Q: The target is glutaredoxin from Clostridia: MVEITVFGSGDSRGHEGCNCGCGHAHSMREAAEVLKKALLEKFGDQVSFRYVDVFSEDIMDFPDVMKVMNQYRLPLTVLNGEPRFHGGLSFDKISAAVAELLGVV

The starting minibinder is: PPPEDAAAYYANPEAQEEFQLPDNPNLTAFDRAQQTRYLRFHLRMLRRRRPKSMSERVWREIIAAFEEGLRRQ

In silico complex, binder last:
Amino acid sequence: MVEITVFGSGDSRGHEGCNCGCGHAHSMREAAEVLKKALLEKFGDQVSFRYVDVFSEDIMDFPDVMKVMNQYRLPLTVLNGEPRFHGGLSFDKISAAVAELLGVV
Amino acid sequence: PPPEDAAAYYANPEAQEEFQLPDNPNLTAFDRAQQTRYLRFHLRMLRRRRPKSMSERVWREIIAAFEEGLRRQ
């Protein structure tokens, strides 16, 4: 089983272009929910998925992530306790890494 | 077209990078501002009380790391 943890903030951002008045609740958390559904559909019980808000007390369960907080962009994707990706939530890249960890090529 | 959907925005594969320590030269000014916010928020709370989930050694290490992170900003 691959444990997938995505760290993000509740703030909407990373919005590019002219439509800047719409930064709000579809934040990294909402993007992570879409990713979660897709990964669970593809891998079923072979994966678990957790979203952690870096402003929440849940971050206290991840001291190694806290220690390097100034060295990654959000969202951060951690697979089996190891940070693997940051800055985005591409299903293709994350699913490929998960498949590799499961031994499914 | 402006992305109104957070999922579409974050799904962009060009924004996603492999994580590498110790340094990430691609941090934007916005990223650094958010990091400063996170570091200050938690440092204030950690200095007041050690969380029950943390040993004293880990707690001191995280405080030291956050103080160093703020100095680098």

A: Every structure and outcome here is computed, with nothing measured in a lab.

Q: The first round swaps the binder's Tyr10Leu. What happens?

A: Tyr10, in helix 1, rests against target Met28, Ala31, Pro75 and Leu89, sharing a backbone hydrogen bond with Leu89. The variant ranks about level with the start, which remains the incumbent. Leucine finds no lasting contact, but the pose shifts and binder Phe30 meets target Asn70 and Leu74, perhaps compensating.

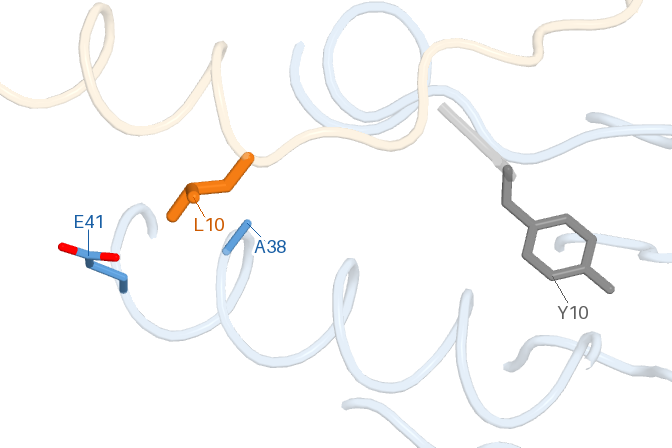
Tyr10Leu near target Ala38 and Glu41, with the old binder overlaid on the new pose, the old side chain gray, the new orange and target residues blue. Only one of the repeated predictions is pictured each time, with dashes for its possible hydrogen bonds; the description keeps to bonds found in a majority of the models.

Q: What about Asn26Asp + Arg37Glu + Tyr38Phe?

A: Loop residue Asn26 grazes target Arg73. In helix 2, Arg37 forms a salt bridge with target Asp11 and touches Phe55, while Tyr38 covers target Val54, Phe55 and Met69. The trio ranks worse. No reliable pose emerges; repulsion between Glu37 and target Asp11 is plausible, but no swap is isolated.

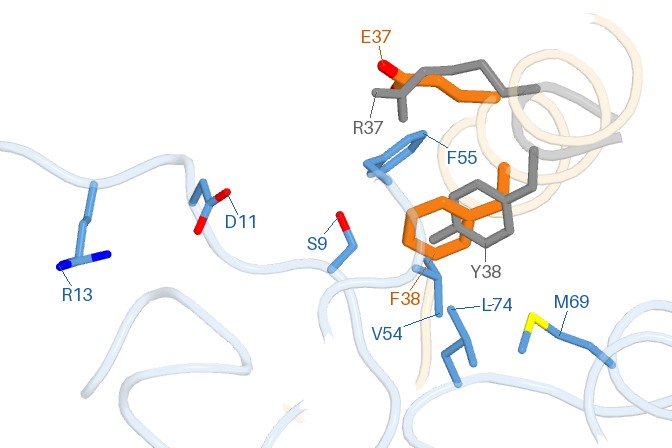
Tyr38Phe + Arg37Glu, with target Asp11, Val54, Phe55 and Met69.

Q: How does Asn24Leu + Tyr38Ile + Leu46Met fare?

A: Loop residue Asn24 hydrogen-bonds to target His86, Tyr38 covers its hydrophobic patch, and Leu46 in helix 2 touches target Met60. The ranking hardly moves, so the incumbent stays. In a shifted pose, Leu24 meets target Tyr72, Ile38 keeps the patch and adds target Leu74, and Met46 spans target Met60 and Met66. New packing may offset the lost polar contacts.

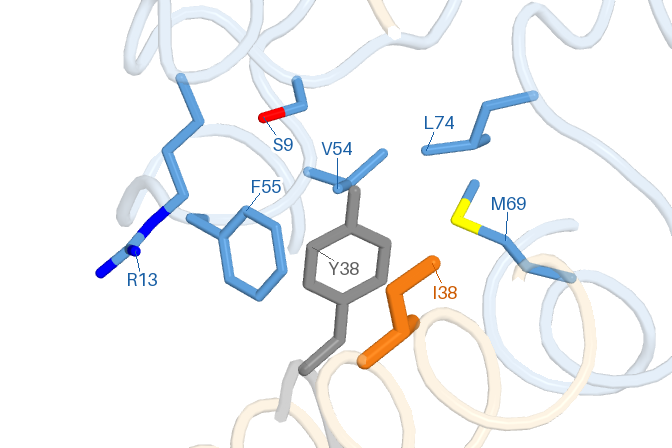
Tyr38Ile, with target Val54, Phe55, Met69 and Leu74.

Q: And Phe19Val?

A: This loop phenylalanine lies against target Tyr72 and the strand from Pro83 to His86, pairing backbones with Arg84. Valine comes out ahead in the prediction and is carried forward. It keeps those contacts, while binder Gln16 and Glu17 gain hydrogen bonds to target Gly88 and His86. A smaller, beta-branched side chain may suit an extended backbone alongside the strand.

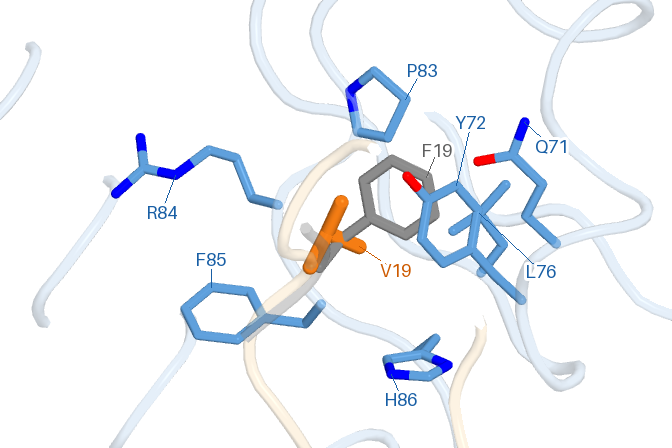
Phe19Val, with target Tyr72 and Pro83 through His86.

Q: What does Gln34Leu + Tyr38Thr + Ile62Val do?

A: Gln34 in helix 2 hydrogen-bonds to target Ser9. Tyr38 now also reaches target Leu74 and bonds to Met69's backbone, and Ile62 in helix 3 touches target Pro63 and Met66. This set falls behind the incumbent. Leu34 meets target Ser9, Phe55 and Leu74, Val62 moves to target Lys67, and Thr38 retains only target Val54 and Phe55. Threonine's short reach is a possible cause.

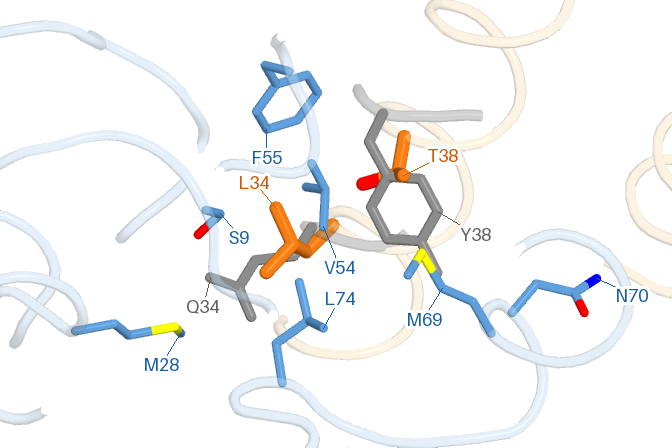
Tyr38Thr + Gln34Leu, with target Ser9, Phe55, Met69 and Leu74.

Q: And Gln34Leu alone?

A: It replaces the glutamine bonded to target Ser9, and it ranks better, becoming the incumbent. Leucine settles against target Ser9, Phe55 and Leu74, a largely nonpolar spot that probably rewards packing over a hydrogen bond. The previous setback therefore seems to come from its companions.

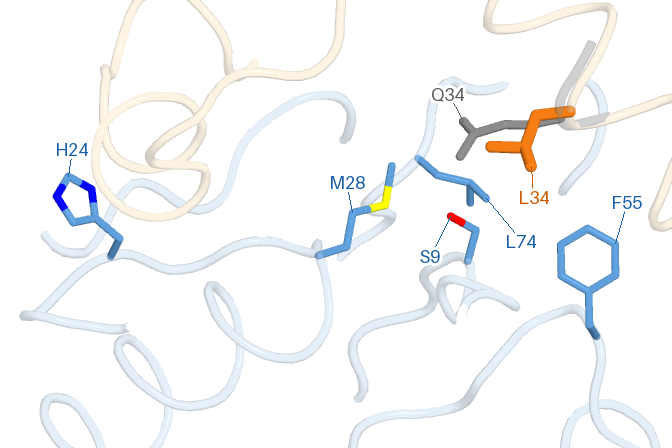
Gln34Leu, with target Ser9, Phe55 and Leu74.

Q: What comes of Leu21Lys?

A: In the incumbent, this loop leucine has no stable target partner. The result is roughly a tie, and leucine stays. Lysine finds no partner either, which probably explains why the charge matters little.

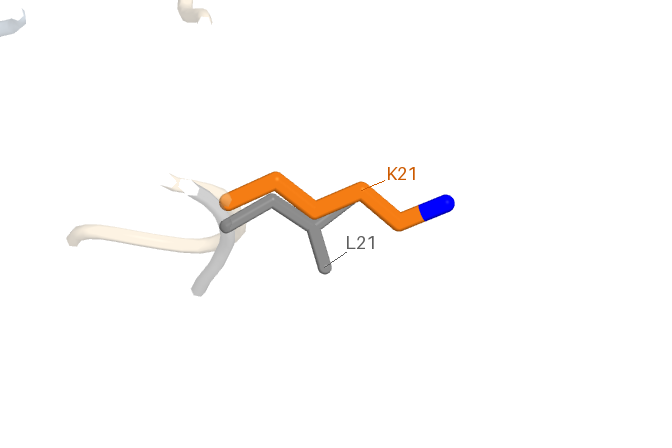
Leu21Lys, with no target residue near enough to draw.

Q: How about Asn26Tyr?

A: Asn26 only brushes target Arg73. The ranking is essentially unchanged, and the swap is dropped. Tyrosine brushes the same arginine, so its ring apparently adds no useful packing.

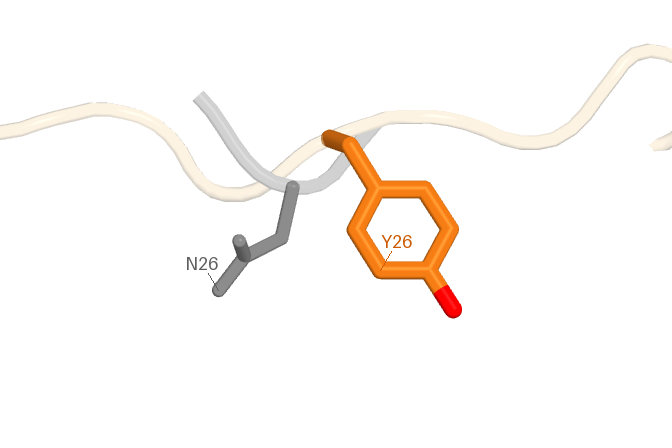
Asn26Tyr, with no target residue within drawing range.

Q: Where does Arg37Glu + Tyr38Leu + Ile62Thr land?

A: Arg37 touches target Phe55, Tyr38 target Val54, Phe55 and Met69, and Ile62 target Pro63 and Met66. The variant comes out behind. Glu37 and Leu38 keep those partners, while Thr62 moves to target Lys67 and binder Gln35 loses its bond to target Tyr72's backbone. The charge reversal, missing ring or polar threonine could each contribute.

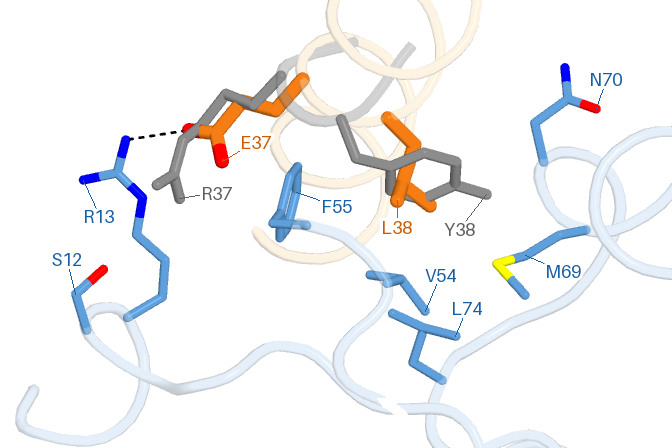
Tyr38Leu + Arg37Glu, with target Arg13, Val54, Phe55 and Met69.

Q: And Glu4Pro + Leu21Glu + Ile62Val?

A: Glu4, near the binder's start, skims target His24; Leu21 is unengaged; Ile62 rests on target Pro63 and Met66. This round ends about even, so nothing is kept. Pro4 and Glu21 make only glancing contacts. Val62 holds both partners and adds target Lys67, suggesting that a smaller hydrophobic residue fits.

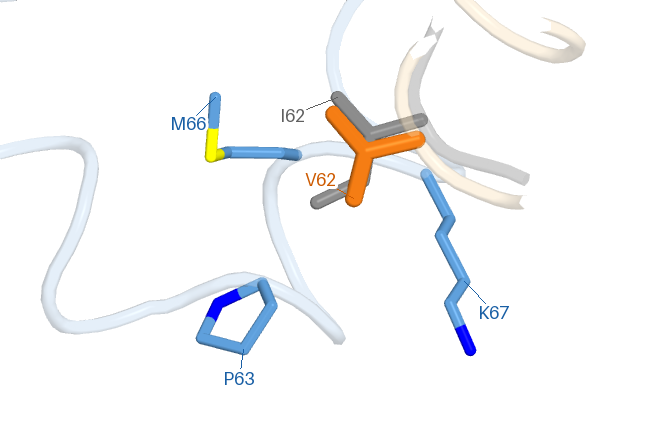
Ile62Val, with target Pro63, Met66 and Lys67.

Q: What happens with Tyr9Trp?

A: Tyr9, in helix 1, makes no persistent target contact. Neither version pulls ahead, and tyrosine remains. Tryptophan is equally unengaged, so the larger ring seems to go unused.

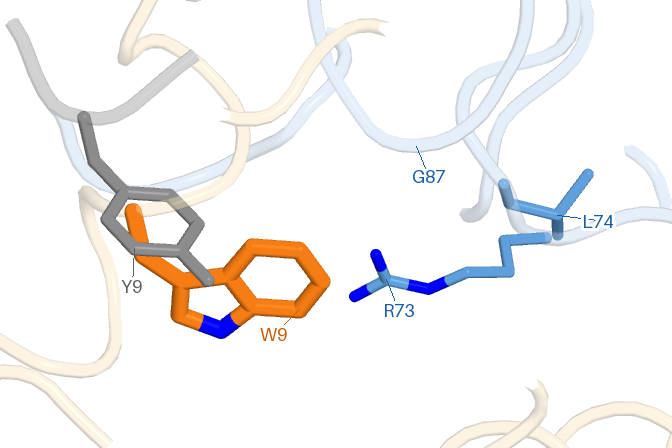
Tyr9Trp, with target Arg73, Leu74 and Gly87.

Q: And Ala6Asn, in the same helix?

A: Ala6 sits against target Ser27. The variant ranks about the same and is set aside. Asparagine only skims target His24 and Ser27, and gains and losses elsewhere may cancel.

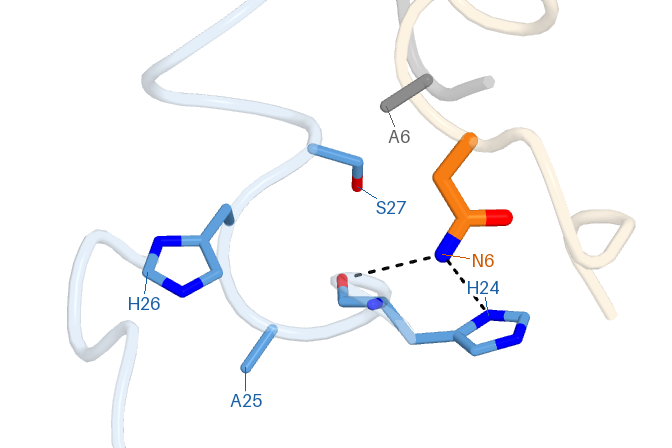
Ala6Asn, with target His24 through Ser27.

Q: How does Gln16Ala + Glu17Gln + Tyr38Thr compare?

A: Loop residue Gln16 nestles among target Phe85, Gly88, Leu89, Ser90, Lys93 and Ile94, hydrogen-bonding to Ser90's backbone. Glu17 bonds to target His86 through both backbone and side chain, and Tyr38 occupies its usual patch. Together the swaps rank worse. The pose shifts: Ala16 keeps only target Gly88 and a backbone bond to Lys93, Gln17 keeps only its backbone bond, and Thr38 loses target Met69. Any of these losses could matter.

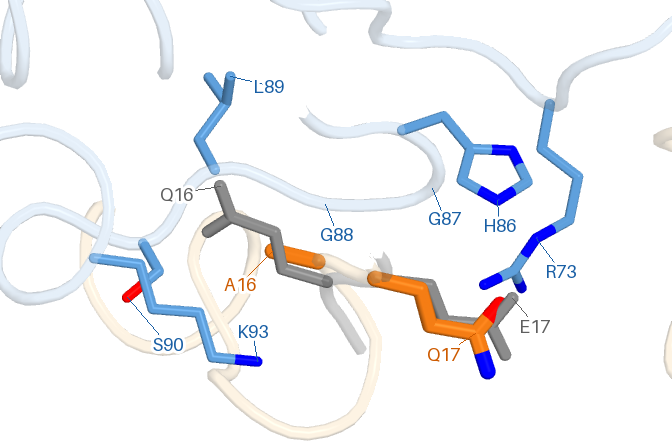
Gln16Ala + Glu17Gln, with target His86, Gly88, Ser90 and Lys93.

Q: What about Asp23Ala + Gln35Ile + Ile62Val?

A: Loop residue Asp23 grazes target Gln71, Gln35 in helix 2 bonds to the backbones of target Asn70 and Tyr72, and Ile62 touches target Pro63 and Met66. The combination comes out ahead, and all three join the incumbent. Ala23 has no steady partner, Ile35 leans on target Asn70 without those bonds, and Val62 adds target Lys67. Binder Pro51 and Ser53 also engage target Met60. Similar gains accompany the earlier tie involving Val62, so the contacts don't explain the improvement.

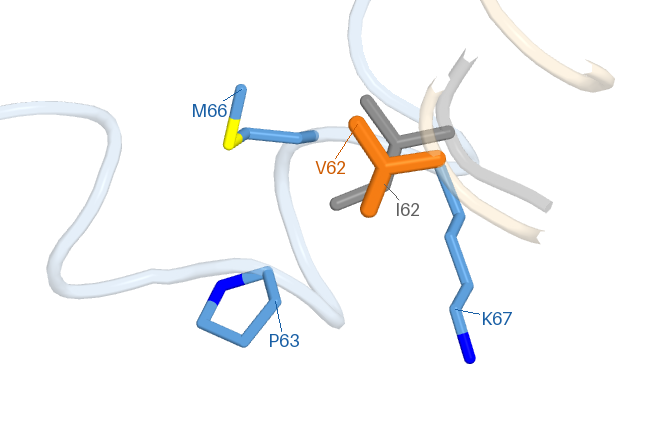
Ile62Val beside target Pro63, Met66 and Lys67.

Q: And Tyr38Ile by itself?

A: Tyr38 now covers target Val54, Phe55 and Met69 and hydrogen-bonds to the backbones of Met69 and Asn70. Isoleucine ranks worse. It touches only target Val54 and Phe55, probably for want of the ring's reach and hydroxyl. Its earlier tie involves other swaps, a shifted pose that preserves the Met69 contact, and no such bonds to lose.

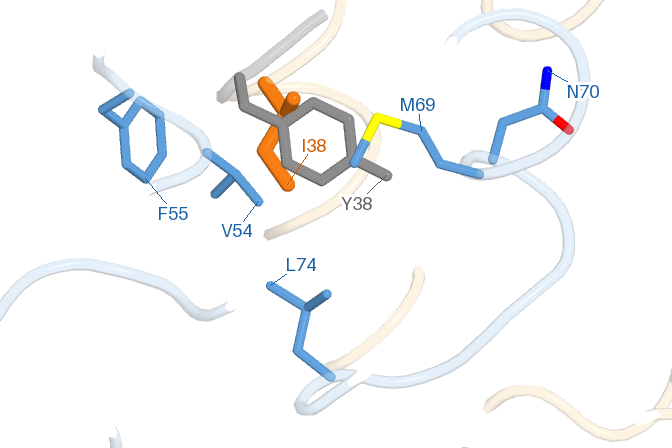
Tyr38Ile, with target Val54, Phe55, Met69 and Asn70.

Q: What does Glu14Ala + Ala15Gln + Phe66Thr do?

A: In the loop, Glu14 has no regular partner and Ala15 skims target Arg73 and His86 through Gly88. Phe66 in helix 3 touches target Met66. The prediction puts this set ahead, making it the incumbent. Gln15's backbone bonds to target Arg73, while Ala14 and Thr66 hold no contact. Binder Ala23 gains target Tyr72, and binder Tyr38 gains target Leu74. The loop may sit more snugly, though no single swap can take the credit.

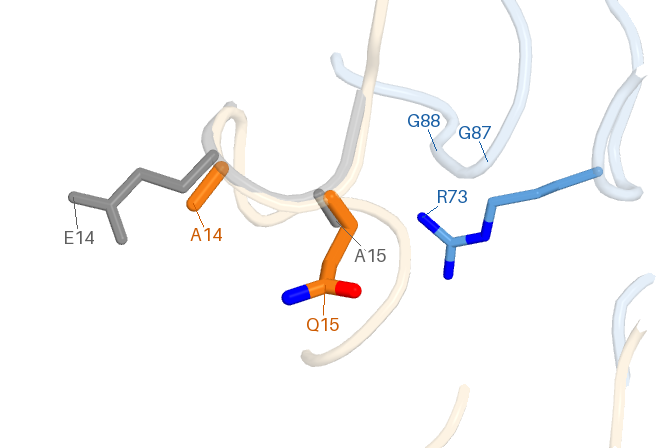
Ala15Gln + Glu14Ala, with target Arg73, Gly87 and Gly88.

Q: How does Tyr38Thr fare alone?

A: Tyr38 spans target Val54, Phe55, Met69 and Leu74, still bonding to the backbones of Met69 and Asn70. Threonine comes out behind. Only target Val54 and Phe55 remain in contact, suggesting that its hydroxyl sits on too short a side chain to substitute. This may also contribute to both earlier setbacks containing Thr38.

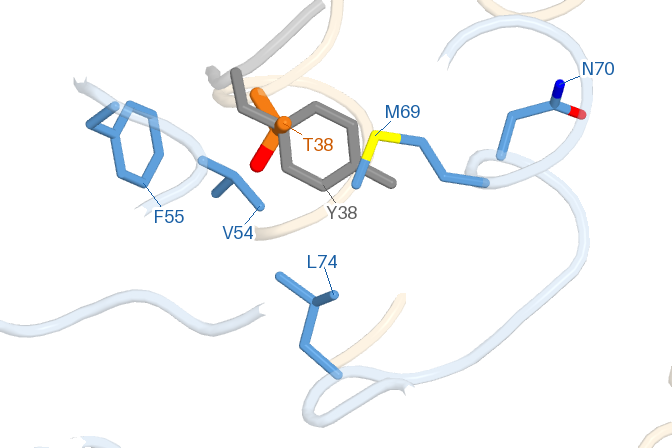
Tyr38Thr, with target Val54, Phe55, Met69, Asn70 and Leu74.

Q: And Glu17Ala?

A: Glu17 lies against target His86, bonding through backbone and side chain. The two designs rank about equally, so glutamate stays. Alanine preserves the packing and backbone bond, which suggests the side-chain bond is dispensable.

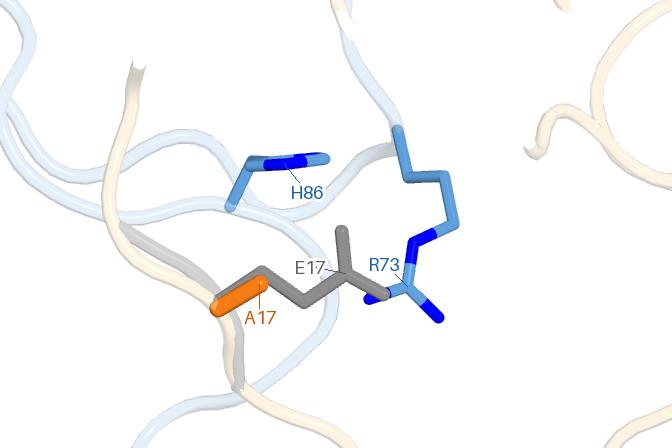
Glu17Ala, with target Arg73 and His86.

Q: Which design is best overall?

A: The one carrying Glu14Ala + Ala15Gln + Phe19Val + Asp23Ala + Gln34Leu + Gln35Ile + Ile62Val + Phe66Thr. It ranks far better than the start, with a confidently predicted interface.

Its sequence is: PPPEDAAAYYANPAQQEEVQLPANPNLTAFDRALITRYLRFHLRMLRRRRPKSMSERVWREVIAATEEGLRRQ

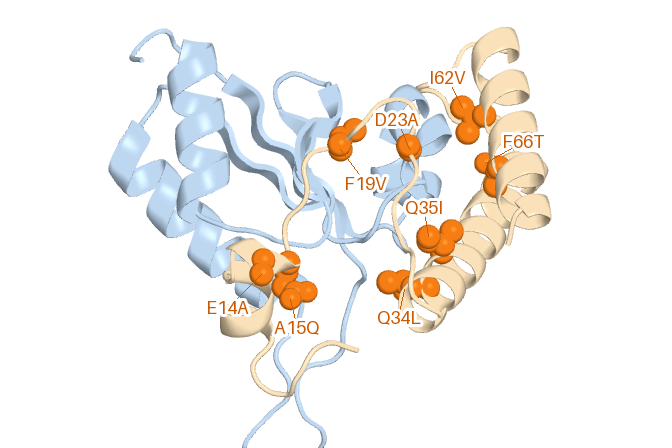
The whole final complex, target pale blue and binder pale orange, with side chains that differ from the start as orange spheres.

Q: So what does this target want from a binder?

A: In helix 2, the predictions favor leucine at 34 against target Phe55 and Leu74, and tyrosine at 38, whose ring covers the hydrophobic patch while its hydroxyl reaches the target backbone. Along the target strand from Pro83 to His86, they favor compact valine at binder position 19, with backbone pairing there and at 17. Gln16's broad contacts around target Ser90 and a hydrophobic residue at 62 beside target Pro63 and Met66 also look useful, though that evidence comes from combined swaps.

The predictions argue against shortening binder Tyr38 to threonine or isoleucine. Less certainly, they disfavor glutamate at 37, alanine at 16 and threonine at 62, each seen only in combinations that rank worse. Extra bulk or charge at the binder's fringe positions 6, 9, 21 and 26 brings no predicted gain.